**Biochemist:** How does a nanobody hold on to a largely helical surface crowded with arginine and lysine? Those side chains are flexible and charged at the tip, yet have nonpolar stems. Here they belong to a YdeI/OmpD-associated family protein from Actinomycetes.

The target sequence is: MRGRHLLGLSNANRQAAGVAIGDEVEVEVELDTQPRVVVEPPDFARALDDDPVARAAYDGLAYSRKREHVRAIESAKSPDTRRRRIEKAIATLRD

The starting nanobody is: EVQLVESGGGVVQPGRSLRLSCAASGFTDNYDSAHWVRQAPGKGLEWIGNIDFLGETNYNPSLKSLVTISRDDSTNTLYLQMNSLRAEDTAIYYCARDDPDEDYPDVMAYWGKGTLVTVSS

A model of the two together, with the target as the first chain:
């Protein structure tokens, strides 16, 4: 994951500066030795813990699917929207 | 393999409504975000809006009063409802989806071939 930030000088940025895709670019890469873990926001964690079916379903998800849930929750710009997204996430997990 | 196929394009009169469809196949679950993008003749790509896996929609502010995006997960189909069509809405309309398996955020990884909508008298 961290090496992508150094490689994340995107092709779009190079294109905007007139650098063609495929030009030689020196890239620094950091070795990421940490396991991939999605940190649960405390409010989401409480909602999951209060619903054993949803908790079990969530714990069984792959990393990328857990990331999508947390991303959707954390992108909310108001507390009411965040609460609604947590409720929708729990409902989706129960299906 | 992942496939996106748009349909519903054609010639329509100004002021009319049109619904486009995008059939998806090859996805293993519904955790992607799905987008509509259009390209008018001689212009760049214009993002219309998206719908995420929780059903939440976001729209280009300049278009939000004219369009509605929906998705039907049981048929893996994305819809774009367009109302009060104008000549400037003539474009190729593409559906696109991100790839939730990729770590790189906010990238529309899969694109359809597009469907042409021509708004003309």
């Amino acid at each position: 994951m961290r090496g992508r930030h150094l490689l994340g000088l995107s092709n779009a940025n190079r294109q905007a500066a007139g650098v063609a895709i495929g030009d030689e670019v020196e890239v620094e890469v950091e070795l990421d030795t940490q396991p991939r873990v999605v940190v649960e926001p405390p409010d989401f964690a409480r909602a999951l813990d209060d619903d054993p079916v949803a908790r079990a379903a969530y714990d069984g998800l792959a990393y990328s699917r857990k990331r999508e849930h947390v991303r959707a929750i954390e992108s909310a710009k108001s507390p009411d929207t965040r609460r609604r997204r947590i409720e929708k996430a729990i409902a989706t997990l129960r299906d | 393999e992942v496939q996106l196929v748009e349909s519903g394009g054609g010639v329509v009169q100004p002021g009319r409504s049109l619904r486009l469809s995008c059939a998806a196949s090859g996805f293993t679950d519904n955790y992607d975000s799905a987008h509509w993008v259009r390209q008018a003749p001689g212009k760049g790509l214009e993002w219309i809006g998206n719908i995420d896996f929780l059903g939440e929609t976001n729209y280009n502010p300049s278009l939000k009063s004219l369009v509605t995006i929906s998705r039907d997960d049981s048929t893996n189909t994305l819809y774009l409802q367009m109302n009060s069509l104008r000549a400037e809405d003539t474009a190729i309309y593409y559906c696109a989806r991100d790839d939730p398996d990729e770590d790189y955020p906010d990238v529309m990884a899969y694109w359809g071939k597009g469907t042409l909508v021509t708004v003309s008298s």

**Structural biologist:** All the structures and binding outcomes here are computational estimates, and none has been measured. Numbering runs sequentially along each chain, without an antibody scheme.

At the start, the binder's CDR1 meets target R65 and H69. CDR2 lies against target E68, H69 and A72 and reaches R84 and K88, while acidic residues in CDR3 pair with target R36, R65 and R67.

**Biochemist:** What does E56D+D106G do to the binder?

**Structural biologist:** E56 in CDR2 forms salt bridges with target R84 and K88, while D106 in CDR3 has no steady contact. This candidate outperforms the start in silico and becomes the working design. The pose shifts, and D56 pairs with target R85 as well. The shorter acid may fit that basic cluster better, though neither change is tested alone.

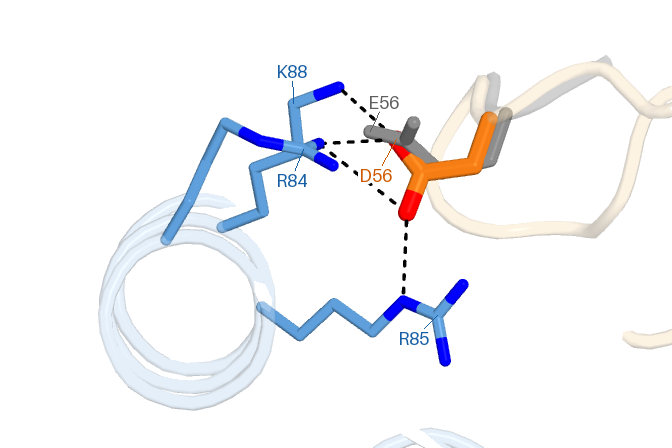
E56D beside target R84, R85 and K88, with the old side chain gray, the new one orange and target residues blue. Dashes in these pictures mark polar contacts in a single prediction; some don't hold up in repeat predictions, and the text doesn't count them.

**Biochemist:** And adding Y104L?

**Structural biologist:** Y104 in CDR3 has no persistent partner. Predicted binding is stronger with leucine, so the change is kept. L104 only grazes target R2, but the binder resettles: L54 rests on target R85, and D103 lies along target R67 and pairs with R71 instead of R36. Hydrogen bonds from binder D101 to target S64 and binder E102 to target R67 disappear. The benefit is probably indirect.

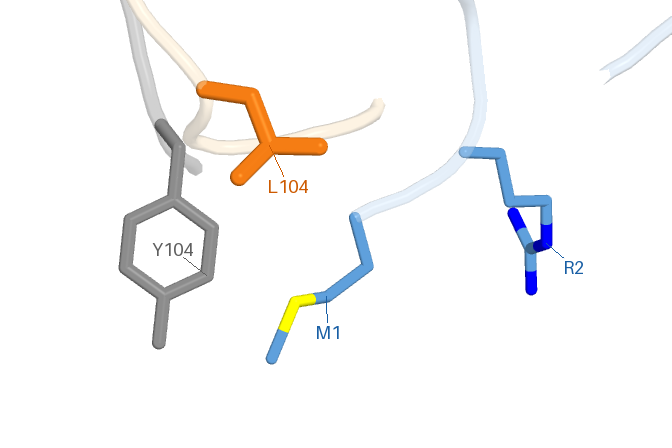
Y104L near target M1 and R2, with the old binder overlaid on the new pose.

**Biochemist:** What about two tryptophans, Y31W+D103W?

**Structural biologist:** Y31 in CDR1 nestles against target L61, R65 and H69, hydrogen-bonding to the histidine. D103 pairs with target R67 and R71. The candidate underperforms the working design badly in silico, and no reliable pose emerges. Added bulk or lost charge could be responsible.

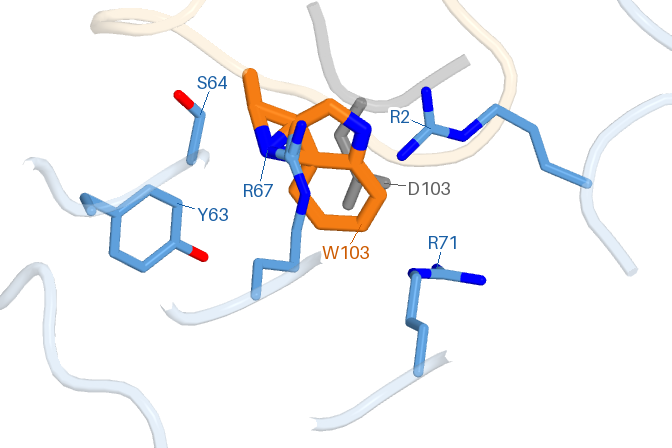
D103W with target R2, Y63, S64, R67 and R71.

**Biochemist:** Suppose the only change is D103Q.

**Structural biologist:** That replaces the acid between target R67 and R71 with a longer, neutral amide. Predicted binding is weaker. Both salt bridges go, leaving Q103 a backbone hydrogen bond with target R71, which suggests that polarity alone cannot replace the charge.

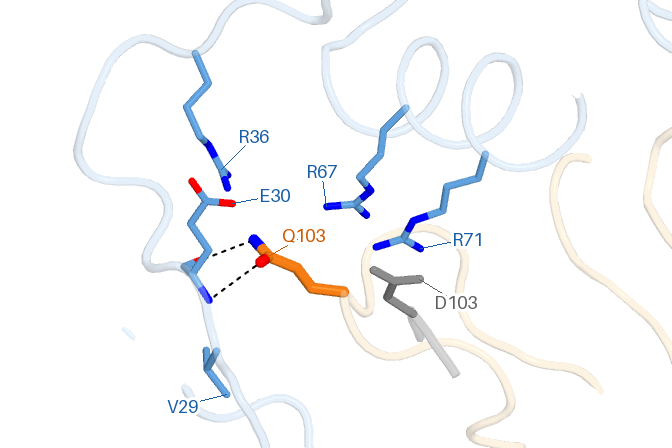
D103Q with target residues including R36, R67 and R71.

**Biochemist:** How does M108T fare?

**Structural biologist:** M108 in CDR3 just brushes target R4. With threonine, predicted binding is much weaker. T108 lightly touches target L9, and in the altered pose binder D103 loses its packing on target R67 and its bridge to R71. A short, branched side chain may support the loop differently.

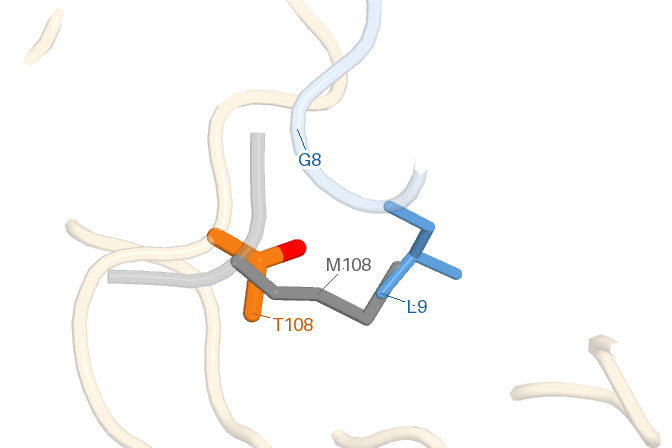
M108T near target G8 and L9, with the old binder overlaid on the new pose.

**Biochemist:** What happens with D103G+P105G?

**Structural biologist:** D103 engages target R67 and R71, and nearby P105 skims that same R71. The pair underperforms by a wide margin in silico. G103 hardly reaches target R67, and G105 has no lasting contact. Losing the acid probably hurts, and two glycines may also loosen CDR3.

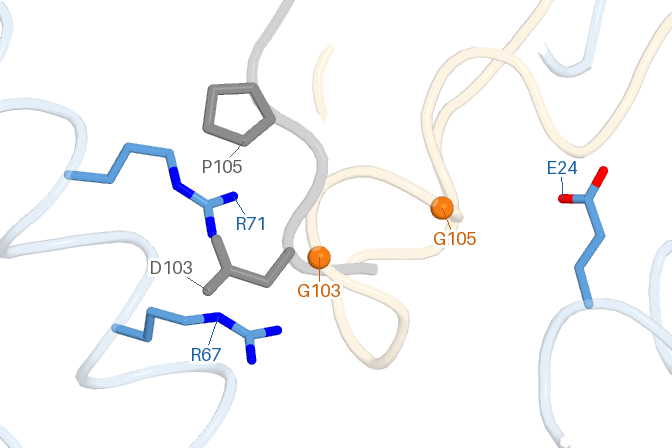
D103G+P105G with target E24, R67 and R71.

**Biochemist:** And an acid in CDR1, Y31E?

**Structural biologist:** The tyrosine sits against target L61, R65 and H69. Predicted binding becomes far weaker, with no trustworthy placement of the binder. Even beside an arginine, a carboxylate apparently cannot replace the ring's broad surface and its hydrogen-bonding hydroxyl.

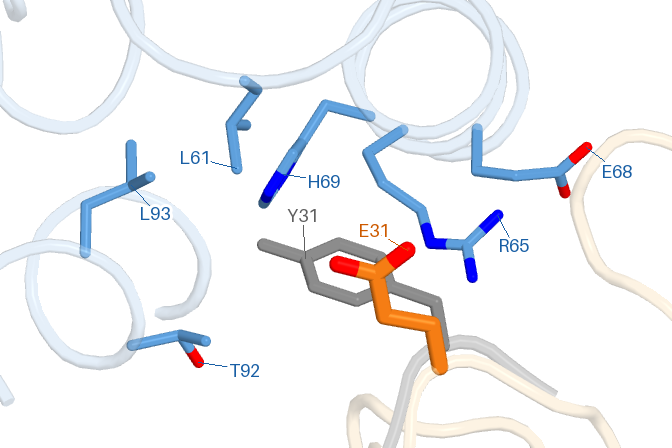
Y31E overlaid on the earlier pose, near target L61, R65, E68 and H69.

**Biochemist:** What about swapping isomers, L54I+L104I?

**Structural biologist:** L54 in CDR2 leans on target R85 and K88, with a backbone hydrogen bond to the lysine, while L104 grazes target R2. In silico, this candidate underperforms heavily. I54 retains only target R85, and I104 has no regular partner. Branching nearer the backbone may spoil the fit at either position.

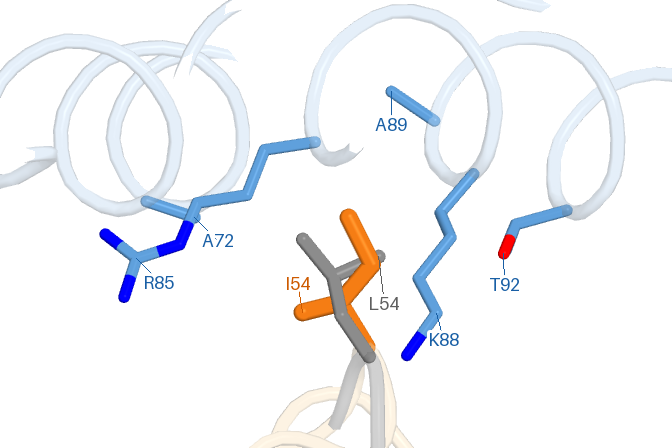
L54I among target A72, R85, K88, A89 and T92.

**Biochemist:** How about D103F+P105Y?

**Structural biologist:** These replace the acid pairing with target R67 and R71 and the proline at the edge of R71. Predicted binding is much weaker, and the pose is too uncertain to read contacts from. Aromatic rings can stack on arginine, but here they seem not to compensate for the lost charge and backbone restraint.

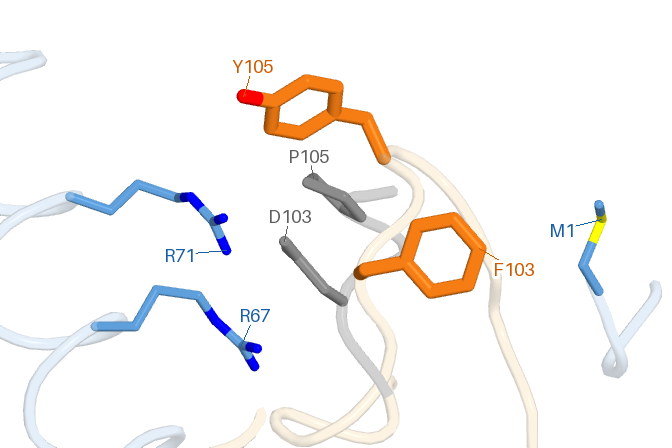
D103F+P105Y overlaid on the earlier pose, near target M1, R67 and R71.

**Biochemist:** What does F53R do?

**Structural biologist:** F53 in CDR2 covers target E68, H69 and A72. Arginine underperforms severely in silico, leaving no dependable pose. It could in principle pair with target E68, but it removes a nonpolar ring and brings positive charge to an already basic surface, both plausible costs.

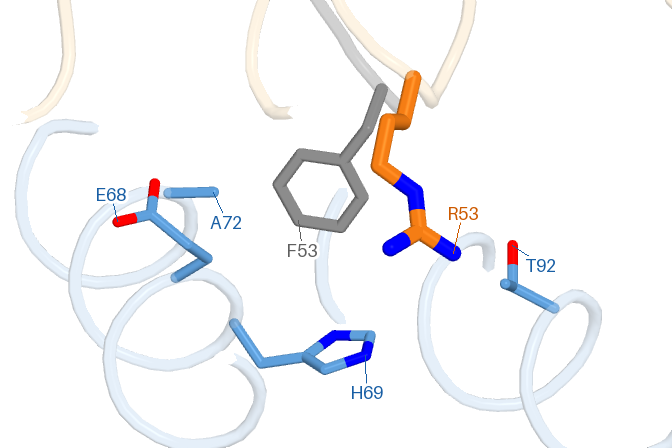
F53R overlaid on the earlier pose, near target E68, H69, A72 and T92.

**Biochemist:** And a nonpolar replacement for the CDR1 tyrosine, Y31I?

**Structural biologist:** Y31 offers packing against target L61, R65 and H69, plus its hydrogen bond. Predicted binding is far weaker with isoleucine, and the binder cannot be placed with confidence. Taken with Y31E, this suggests a need for tyrosine's flat shape, its hydroxyl or both.

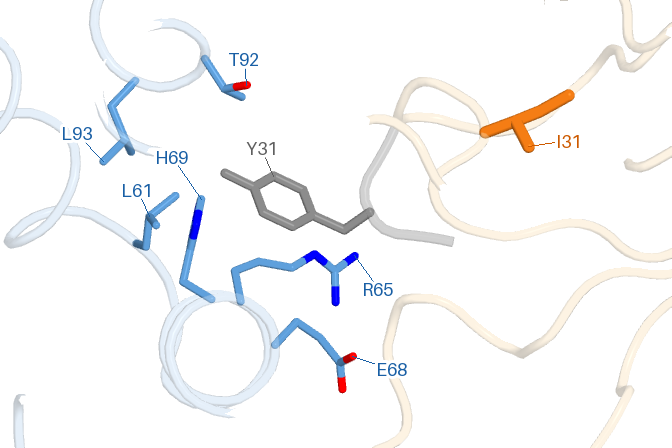
Y31I overlaid on the earlier pose, near target L61, R65, E68 and H69.

**Biochemist:** What comes of Y110L?

**Structural biologist:** Y110, at the end of CDR3, hydrogen-bonds to target R14. The candidate greatly underperforms in silico. L110 makes no steady contact, and as the pose moves, salt bridges break between binder D56 and target R84 and between binder D103 and target R71. The tyrosine may help orient the whole binder.

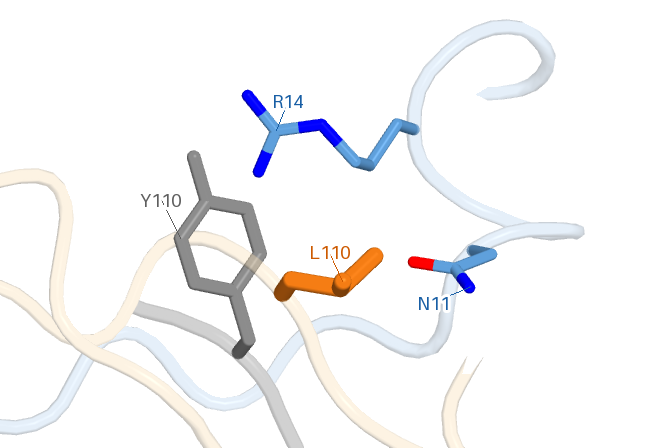
Y110L beside target N11 and R14.

**Biochemist:** Suppose CDR3 gains an acid through V107D.

**Structural biologist:** V107 has no consistent target contact in the working design. Predicted binding is weaker with aspartate. D107 finds no partner either, while binder D56 loses target K88 and binder D103 loses its bridge to target R71. Extra negative charge seems unhelpful without a well-placed countercharge.

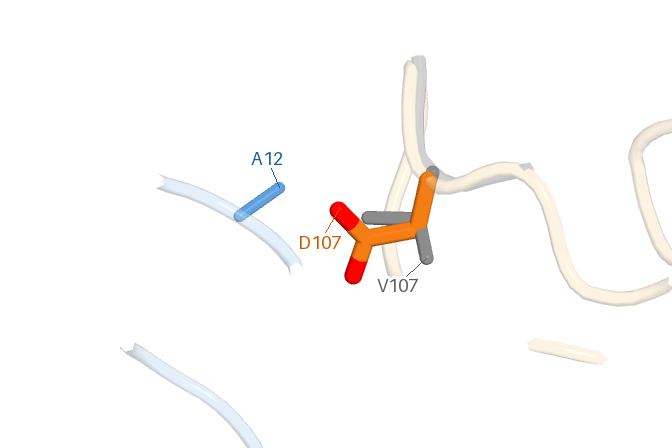
V107D near target A12, with the old binder overlaid on the new pose.

**Biochemist:** What about D29E+P100L?

**Structural biologist:** D29 in CDR1 forms a salt bridge with target R65. P100 in CDR3 fits against target R65 and E68 and makes a backbone hydrogen bond with R67. Together the changes underperform sharply in silico, giving no credible pose. Either larger side chain might disturb the fit around target R65.

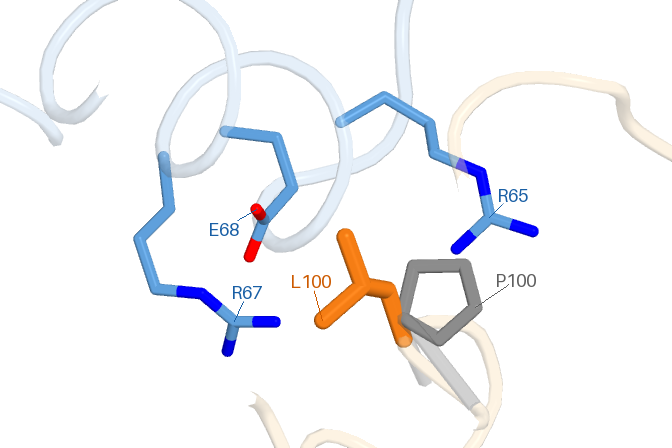
P100L overlaid on the earlier pose, near target R65, R67 and E68.

**Biochemist:** And P100Q by itself?

**Structural biologist:** The proline again starts against target R65, R67 and E68. Predicted binding is much weaker. Q100 preserves the backbone bond with target R67 and the packing on E68, but loses R65. Proline's compact ring probably supplies both a close fit and loop rigidity.

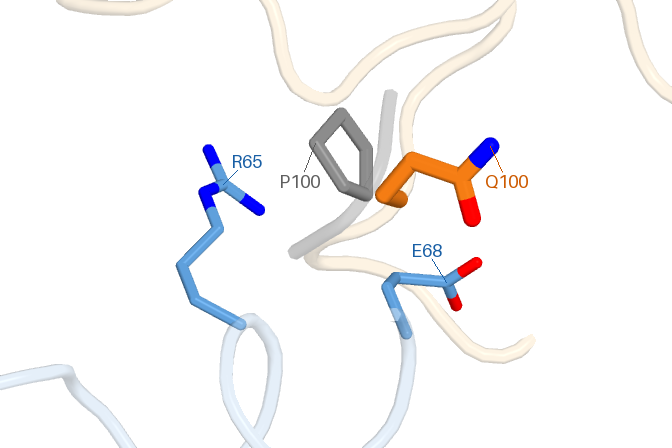
P100Q near target R65 and E68, with the old binder overlaid on the new pose.

**Biochemist:** How does D29S compare?

**Structural biologist:** It exchanges the acid paired with target R65 for a small, neutral side chain. The candidate underperforms markedly in silico, and its pose is unresolved. That salt bridge looks like an important anchor.

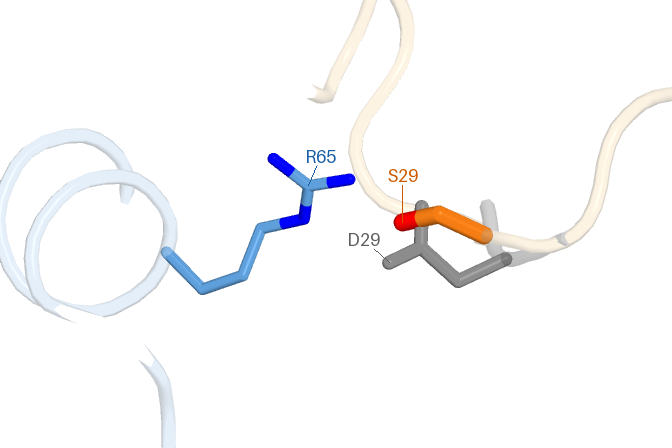
D29S overlaid on the earlier pose, beside target R65.

**Biochemist:** What about the nearby change D32G?

**Structural biologist:** D32 in CDR1 has no stable contact with the target. Glycine outperforms it in silico and joins the working design. In the adjusted pose, G32 makes a backbone hydrogen bond with target E68, and binder Y31 also settles against that glutamate. Removing the side chain may relieve charge repulsion or let the backbone approach more closely.

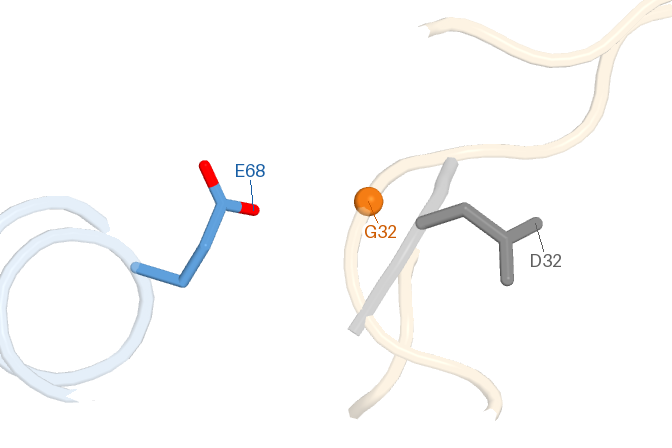
D32G beside target E68, with the old binder overlaid on the new pose.

**Biochemist:** And L54Q on that background?

**Structural biologist:** L54 rests on target R85 and K88. With glutamine, predicted binding is weaker. Q54 keeps both contacts and adds hydrogen bonds with both residues, but the pose shifts, and binder D103 loses its packing on target R67 and its bridge to R71. Those distant losses may outweigh the local gains.

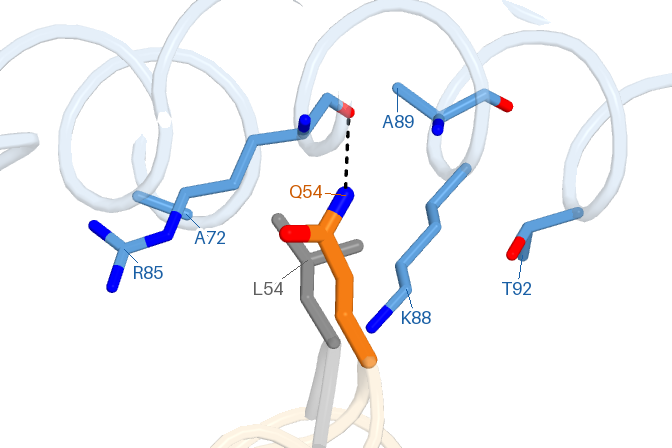
L54Q among target A72, R85, K88, A89 and T92.

**Biochemist:** Which design ranks best overall?

**Structural biologist:** The one carrying D32G+E56D+Y104L+D106G. Its predicted binding is much stronger than the start's, with moderate confidence in the modelled interface.

Its sequence is: EVQLVESGGGVVQPGRSLRLSCAASGFTDNYGSAHWVRQAPGKGLEWIGNIDFLGDTNYNPSLKSLVTISRDDSTNTLYLQMNSLRAEDTAIYYCARDDPDEDLPGVMAYWGKGTLVTVSS

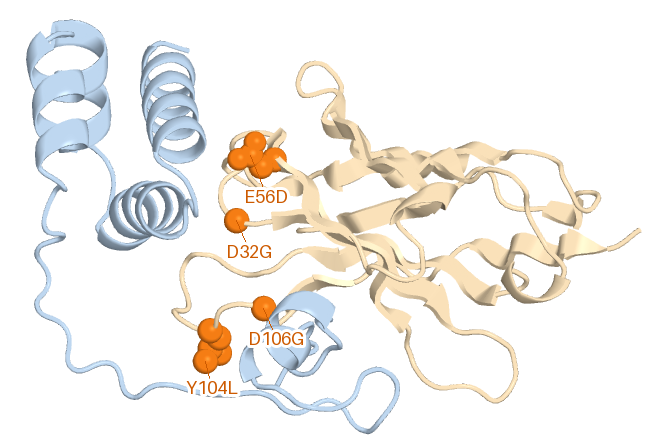
The whole final complex, with the target pale blue, the binder pale orange and side chains that differ from the start as orange spheres.

**Biochemist:** So what does this target want from a binder?

**Structural biologist:** The predictions favor acids placed against particular basic residues: binder D29 and D101 at target R65, binder D56 at target R84, R85 and K88, and binder D103 at target R67 and R71. They also favor the binder's aromatic Y31 and F53 around target H69, its compact P100 and G32 by target E68, and its L54 against target R85 and K88. Leucine is preferred to tyrosine at binder position 104, apparently through the pose.

A second patch places binder L45, W47, V107, M108, A109 and W111 against target H5, L6, L9 and N11. Only V107 and M108 are varied there, and the predictions favor keeping both nonpolar, along with retaining the neighboring Y110.

They disfavor removing paired acids, adding an unpaired one, or replacing the central rings. Even new hydrogen bonds can accompany weaker predicted binding when a salt bridge is lost elsewhere, so each change is best judged across the whole interface.